Nanobody design against the Weissella Veg protein

The target is the Veg protein from Weissella: MPLELNEIKQQLDDHLGQQITLVTHESRHRTIEHQAIVRETFPAVFVLDLEQTGHEFDRASFSYTDILTENIEITFS

The starting nanobody, numbered sequentially like the target rather than by an antibody scheme, is: QVQLQESGGGLVQAGDSLRLSCAASGRTSSIAYMGWFRQAPGKEREFVAGIRRRGGSTHYADFVKGRFTISRDNVKNTVYLQMNSLKPEDTAVYYCAASLLIPETGDEKDYNYWGQGTQVTVSS

Predicted complex (target, then binder):
């Protein structure tokens, strides 16, 4: 795992169980902001619980590379 | 792998201005946010200002009160802190910091890379 990916994993480990903001790019011109909770970090992927309408959560996984390629953005709060 | 190098510190008189620079080198395209912290002797390091790479939005600590301005030169991968109306209370070592994720601005653990610091001394 490249050094940057290890650093990203460590930061997400430090925020396990905490609320964060996730931005995804659904298309070239569409972005969606989600409130999410950091659930798990694995060597290659991490898992978020994404808040949905009505206080329901959907579990989703992403690669740490998705952050480096800017396919998603993570903001700590 | 990112290296940060601050410059522009020095000794000035109260009321003077200084411009700090932070040059980033290495894999700089992965940086999402850059900012400045400062640490006075005997005090904890505190957030001063920060700027997002994408969109360029800025954030400032309350004590700045419009006296400092952060800006970015995307071509040079350099962030600047223009410090105006300096006060003796601004005396500190100023550190540049960079993060791969958008940080909670005052939370040092959210920043991945740190410069070595540049001394700013403001005499009365």

All structures and effects described here come from computation, and none has been checked by experiment.

The first step changes serine 29 to glutamate in CDR1, the nanobody's first binding loop. The starting design has no reliable placement on the target, so Ser29 has no assignable partners. The edit is predicted to leave binding about the same. The placement remains uncertain with the added negative charge, and the starting sequence stays as the baseline.

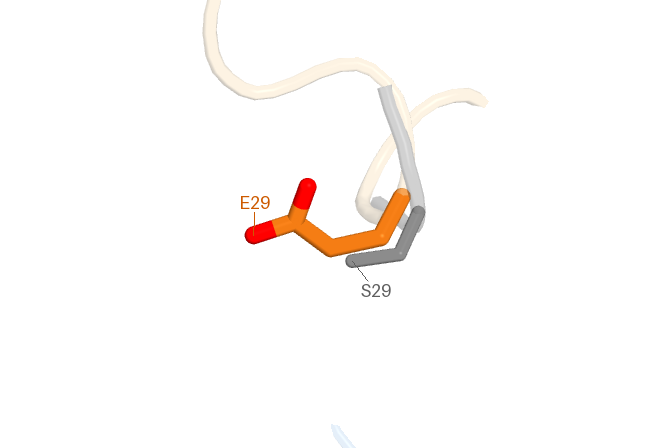
Serine 29 to glutamate, with the old side chain in gray and the new in orange; target residues, blue in the close-ups, are too distant to appear here. Dashes in these pictures mark polar contacts in a single prediction; the description keeps to bonds found in a majority of the models.

The next step changes arginine 27 to tyrosine, also in CDR1 and also without known contacts. The calculation neither favors nor disfavors it. Exchanging a positive charge for an aromatic ring still yields no dependable model of the complex, and Arg27 stays.

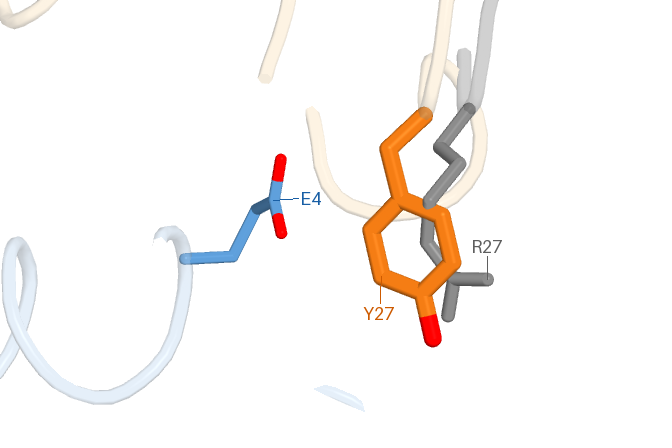
Arginine 27 to tyrosine, shown with target Glu4.

In CDR3, leucine 101 is changed to isoleucine. The partners of the leucine are likewise unknown. This edit is predicted to strengthen binding and enters the baseline. The nanobody now takes a definite position, with Ile101 against target Ile8, Gln11, Ile67, Ile74 and Phe76, a mostly hydrophobic patch where helices meet a strand. Isoleucine is an isomer of leucine that branches closer to the backbone. That shape may fit the patch better, and it may also encourage an extended backbone in the loop.

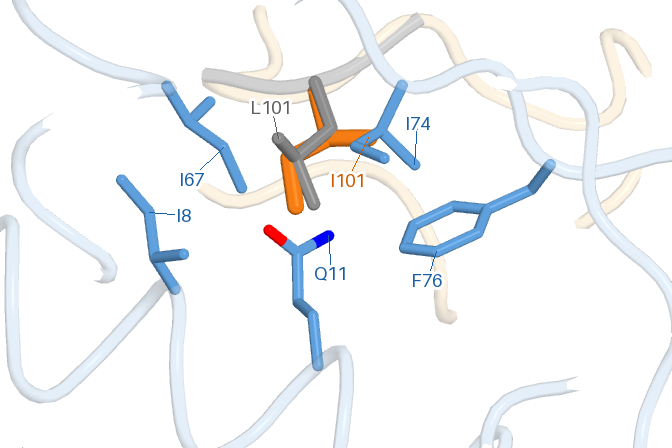
Leucine 101 to isoleucine, among target Ile8, Gln11, Ile67, Ile74 and Phe76.

Another CDR3 edit takes aspartate 110 to phenylalanine. The aspartate hydrogen-bonds to target His15, makes a backbone hydrogen bond to Gln11 and rests against Phe76. Affinity is expected to fall sharply, and the edit is dropped. With Phe110, the model no longer settles on a binding position. A bulky ring that cannot replace the aspartate's polar interactions probably suits this edge of the site poorly.

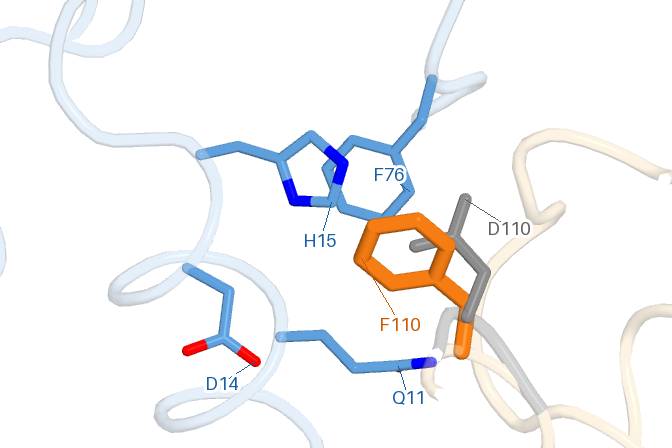
Aspartate 110 to phenylalanine, near target Gln11, Asp14, His15 and Phe76.

Glutamate 104 to aspartate shortens a CDR3 side chain that only grazes target Phe76 and Ser77. The calculation favors the edit, and it is carried forward. Asp104 packs against Ser77, and its backbone forms a hydrogen bond with the backbone of Phe76. Because the charge is unchanged, the likely explanation is geometric: the shorter side chain lets the loop lie closer to the end of the target chain.

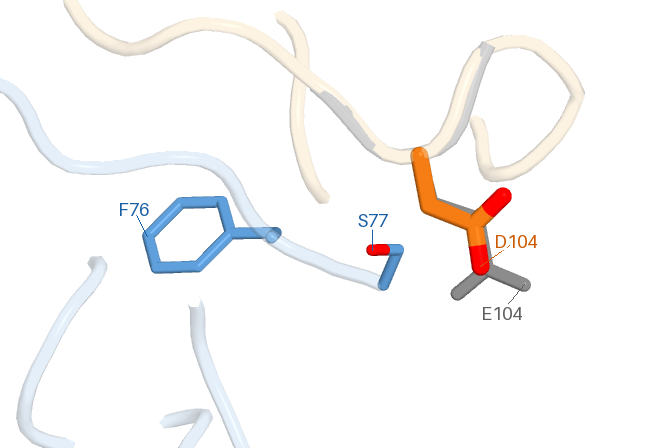
Glutamate 104 to aspartate, beside target Phe76 and Ser77.

The following step changes arginine 27 to leucine. In the current baseline, the arginine lies against target Glu4 and forms a salt bridge with it. Little change in affinity is expected, so the baseline stands. Leu27 still touches Glu4, and the nanobody's Gln1 gains a backbone hydrogen bond to the same residue. Either this offsets the lost salt bridge or the bridge contributes little, as is common for charge pairs exposed to water.

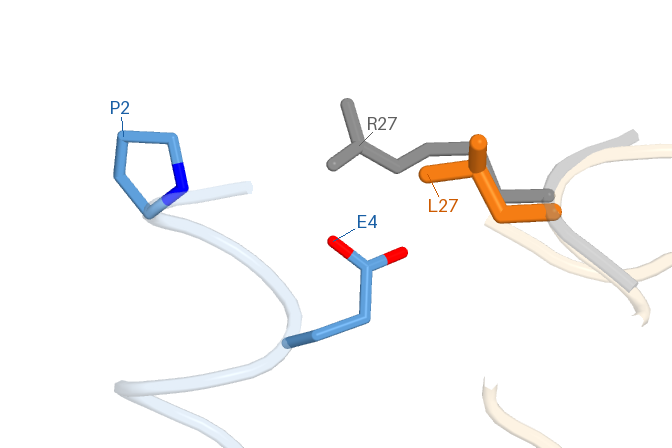
Arginine 27 to leucine, with target Pro2 and Glu4.

Aspartate 110 to phenylalanine is now tried in the baseline containing Asp104. The aspartate at 110 still bonds to target Gln11 and His15 and touches Phe76. Once more the edit is predicted to weaken binding greatly, and it is discarded. The complex again loses its defined arrangement, suggesting that the improvement at 104 cannot make up for disrupting this polar site.

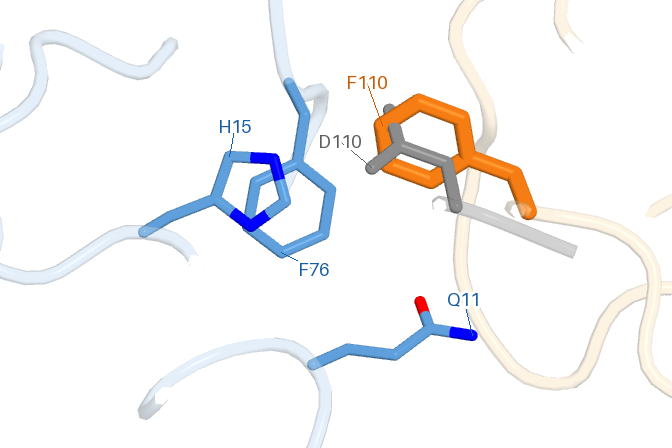
Aspartate 110 to phenylalanine, with target Gln11, His15 and Phe76.

Asparagine 112 to leucine alters a CDR3 residue that hydrogen-bonds to target Gln11. The calculation is essentially indifferent, and Asn112 is retained. The leucine packs against target Glu7 and Gln11, while the nanobody's Leu100 loses its contact with Glu7. One modest interaction appears to have been traded for another.

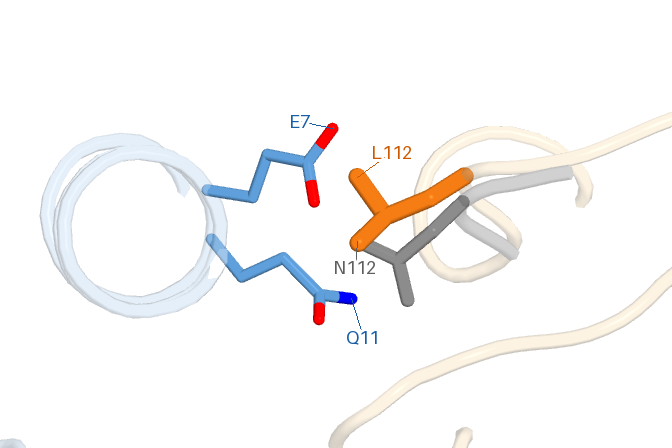
Asparagine 112 to leucine, next to target Glu7 and Gln11.

Back in CDR1, serine 30 is changed to valine. The serine makes only glancing contact with target Glu4 and Leu68. This edit is expected to enhance affinity and joins the baseline. Val30 packs against both residues, and the nanobody's Gln1 gains a backbone hydrogen bond to Glu4. That bond also appeared with Leu27 without a net benefit, so the likelier cause is valine's nonpolar surface covering Leu68.

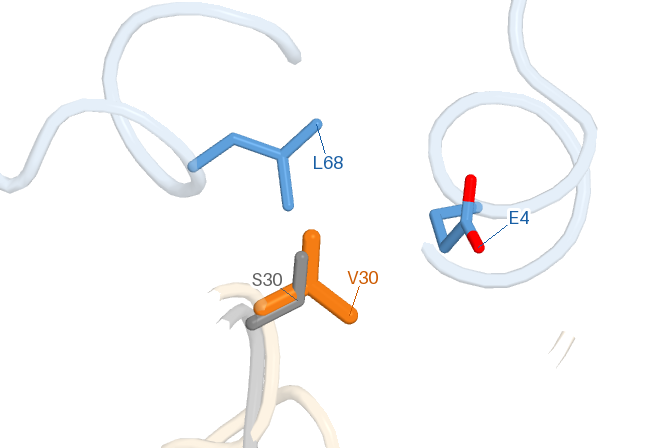
Serine 30 to valine, facing target Glu4 and Leu68.

Isoleucine 102 to asparagine acts on a CDR3 residue whose backbone pairs with those of target Ile74 and Phe76, and which packs against Thr75. Binding is predicted to strengthen, and the baseline takes on Asn102. The asparagine keeps all these contacts, while Arg52 in the nanobody's CDR2 gains a hydrogen bond to Thr75. Backbone pairing does not require a hydrophobic side chain, and a polar one may be more compatible with the threonine and the approaching arginine.

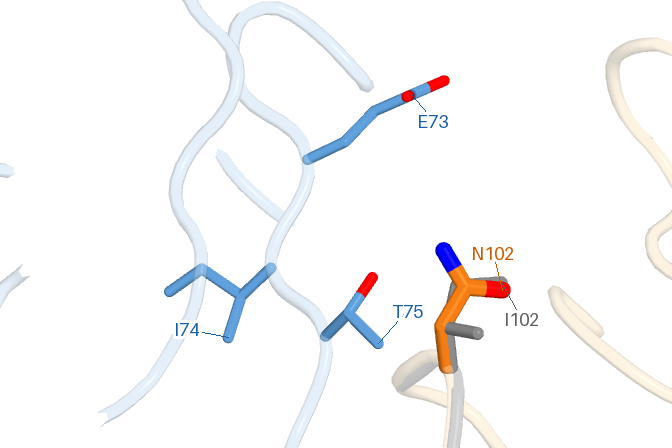
Isoleucine 102 to asparagine, alongside target Glu73, Ile74 and Thr75.

Leucine 100 to tyrosine enlarges a CDR3 residue lying on Glu4, Glu7 and Ile8 of a target helix. The calculation disfavors this edit, so Leu100 remains. The tyrosine keeps those contacts and adds a hydrogen bond to Glu7. However, the nanobody's Tyr113 loses its own bond to Glu7, and Asp104 loses its backbone bond to target Phe76. The ring seems to compete with a neighbor and shift the loop, showing that a new hydrogen bond need not be a net gain.

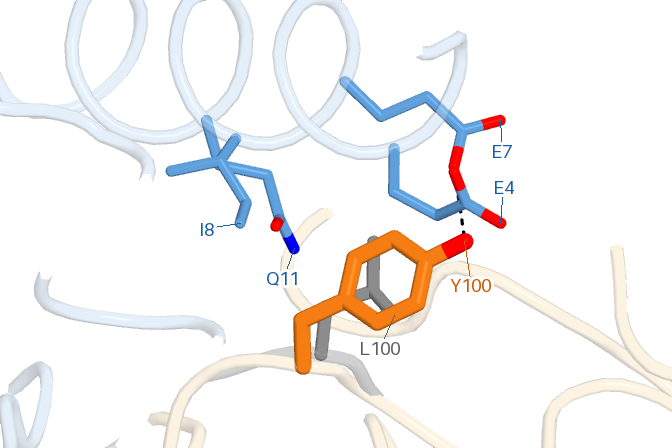
Leucine 100 to tyrosine, against target Glu4, Glu7, Ile8 and Gln11.

Next, isoleucine 101 is changed to phenylalanine. The isoleucine sits among target Ile8, Ile67, Ile74 and Phe76. The edit is expected to reduce affinity severely and is not kept. No reliable placement survives with Phe101. The ring is probably too large or too flat for the space, so hydrophobicity alone is insufficient here.

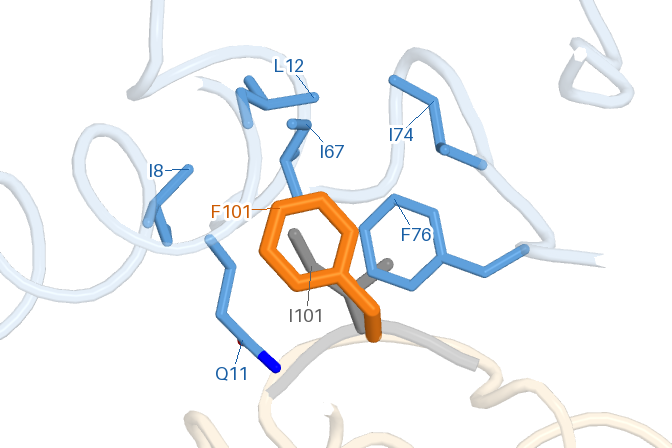
Isoleucine 101 to phenylalanine, amid target Ile8, Gln11, Leu12, Ile67, Ile74 and Phe76.

Proline 103 to valine replaces a CDR3 residue that just brushes target Thr75 and Phe76. It is strongly disfavored by the calculation, and the proline stays. Valine makes equally slight contact, but its neighbors rearrange. The nanobody's Asp104 shifts its packing from target Phe76 and Ser77 to Thr75, while Ser99 gains a hydrogen bond to target Gln11 and Ile101 comes to touch it. Proline restricts backbone rotation, so its likely role is to hold the loop in shape.

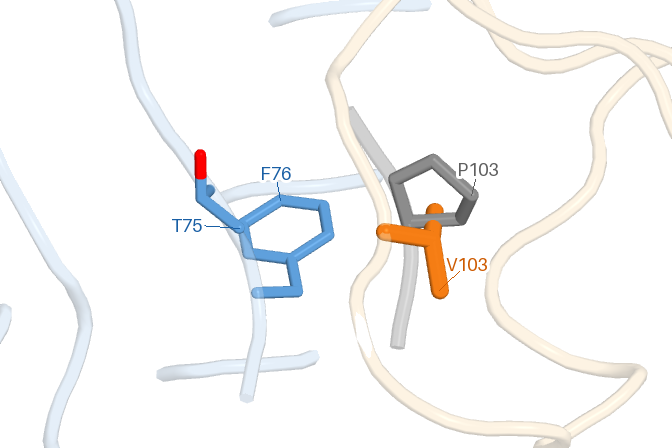
Proline 103 to valine, near target Thr75 and Phe76.

Aspartate 110 to tyrosine revisits the residue that bonds to target Gln11 and His15 and lies against Phe76. A large loss of affinity is predicted, and the baseline is unchanged. Tyr110 hydrogen-bonds to His15 and packs against it and Phe76, but the backbone bond to Gln11 disappears. The nanobody's Lys109 also loses its bond to His15, and Asp104 its packing on Phe76, although Ile101 gains contact with Gln11. Together with the phenylalanine results, this suggests that the position needs small size, negative charge or both.

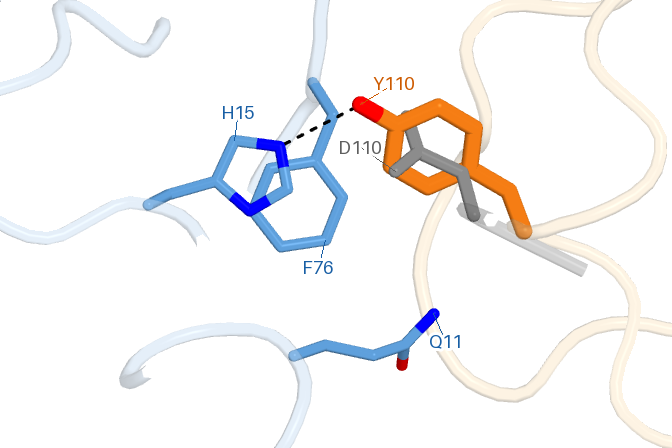
Aspartate 110 to tyrosine, with target Gln11, His15 and Phe76.

Isoleucine 101 to leucine restores the starting residue in place of one that contacts target Ile8, Ile67, Ile74 and Phe76. The edit is predicted to weaken binding substantially, so Ile101 is kept. Leucine touches Gln11 but no longer reaches Ile74, and the nanobody's Asp104 loses its backbone bond to Phe76. Even with the other accepted edits present, the position of the side-chain branch appears to govern how well the loop seats.

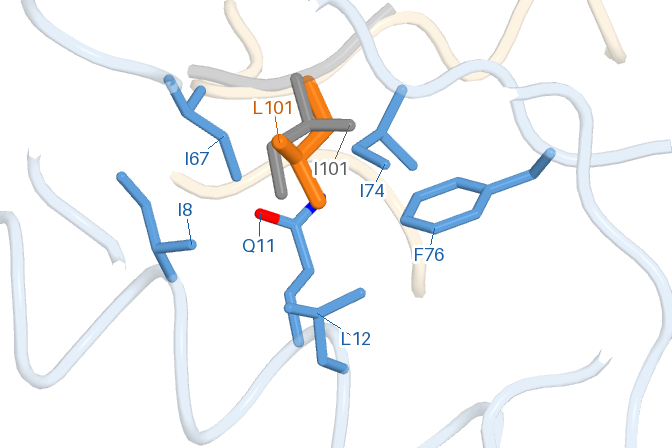
Isoleucine 101 to leucine, among target Ile8, Gln11, Leu12, Ile67, Ile74 and Phe76.

In CDR2, arginine 53 is changed to isoleucine. The arginine forms a salt bridge with Glu70 in a target loop. Affinity is expected to stay about level, and the edit is not adopted. Ile53 has no lasting contact with the target, so the salt bridge seems dispensable. The nanobody's Ile101 gains contact with target Gln11, and Asp104 loses its backbone bond to Phe76. That loss is tolerated here, which cautions against blaming it alone for the earlier setbacks.

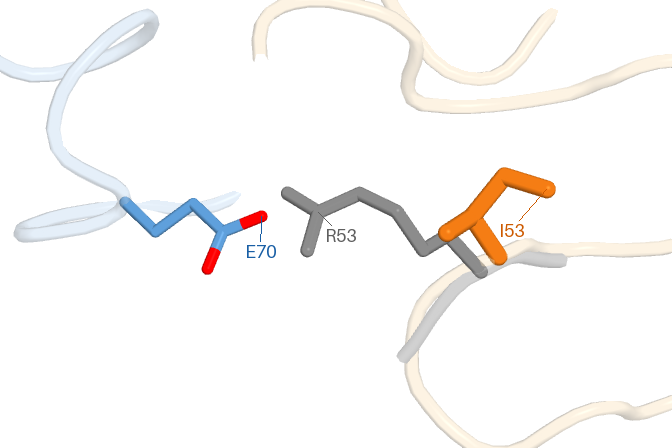
Arginine 53 to isoleucine, with target Glu70.

The best design combines Val30, Ile101, Asn102 and Asp104. It has a confidently modelled interface and is predicted to bind far more strongly than the starting nanobody. Its sequence is: QVQLQESGGGLVQAGDSLRLSCAASGRTSVIAYMGWFRQAPGKEREFVAGIRRRGGSTHYADFVKGRFTISRDNVKNTVYLQMNSLKPEDTAVYYCAASLINPDTGDEKDYNYWGQGTQVTVSS

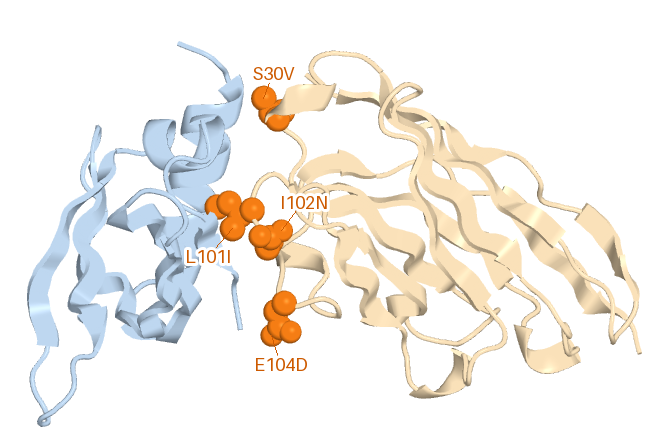
The final complex, with the target in pale blue, the nanobody in pale orange and the side chains that differ from the start as orange spheres.

The predictions favor an interface carried mainly by CDR3. At its center, position 101 needs isoleucine, rather than leucine or phenylalanine, to fit among target Ile8, Ile67, Ile74 and Phe76. Beside it, leucine at 100 lies on the target helix, while polar asparagine at 102, rigid proline at 103 and short aspartate at 104 support backbone pairing with target Ile74 and Phe76. Aspartate at 110 secures the polar edge at target Gln11 and His15, and a small hydrophobic residue at 30 covers target Leu68.

Around this core, the nanobody's Arg27, Arg53 and Arg54 form salt bridges with target Glu4, Glu70 and Glu73, respectively. Positions 27, 53 and 112 tolerate the substitutions tried, while 54 is untested. The calculations argue against aromatic rings at 100, 101 and 110, and against replacing the proline that appears to shape the loop.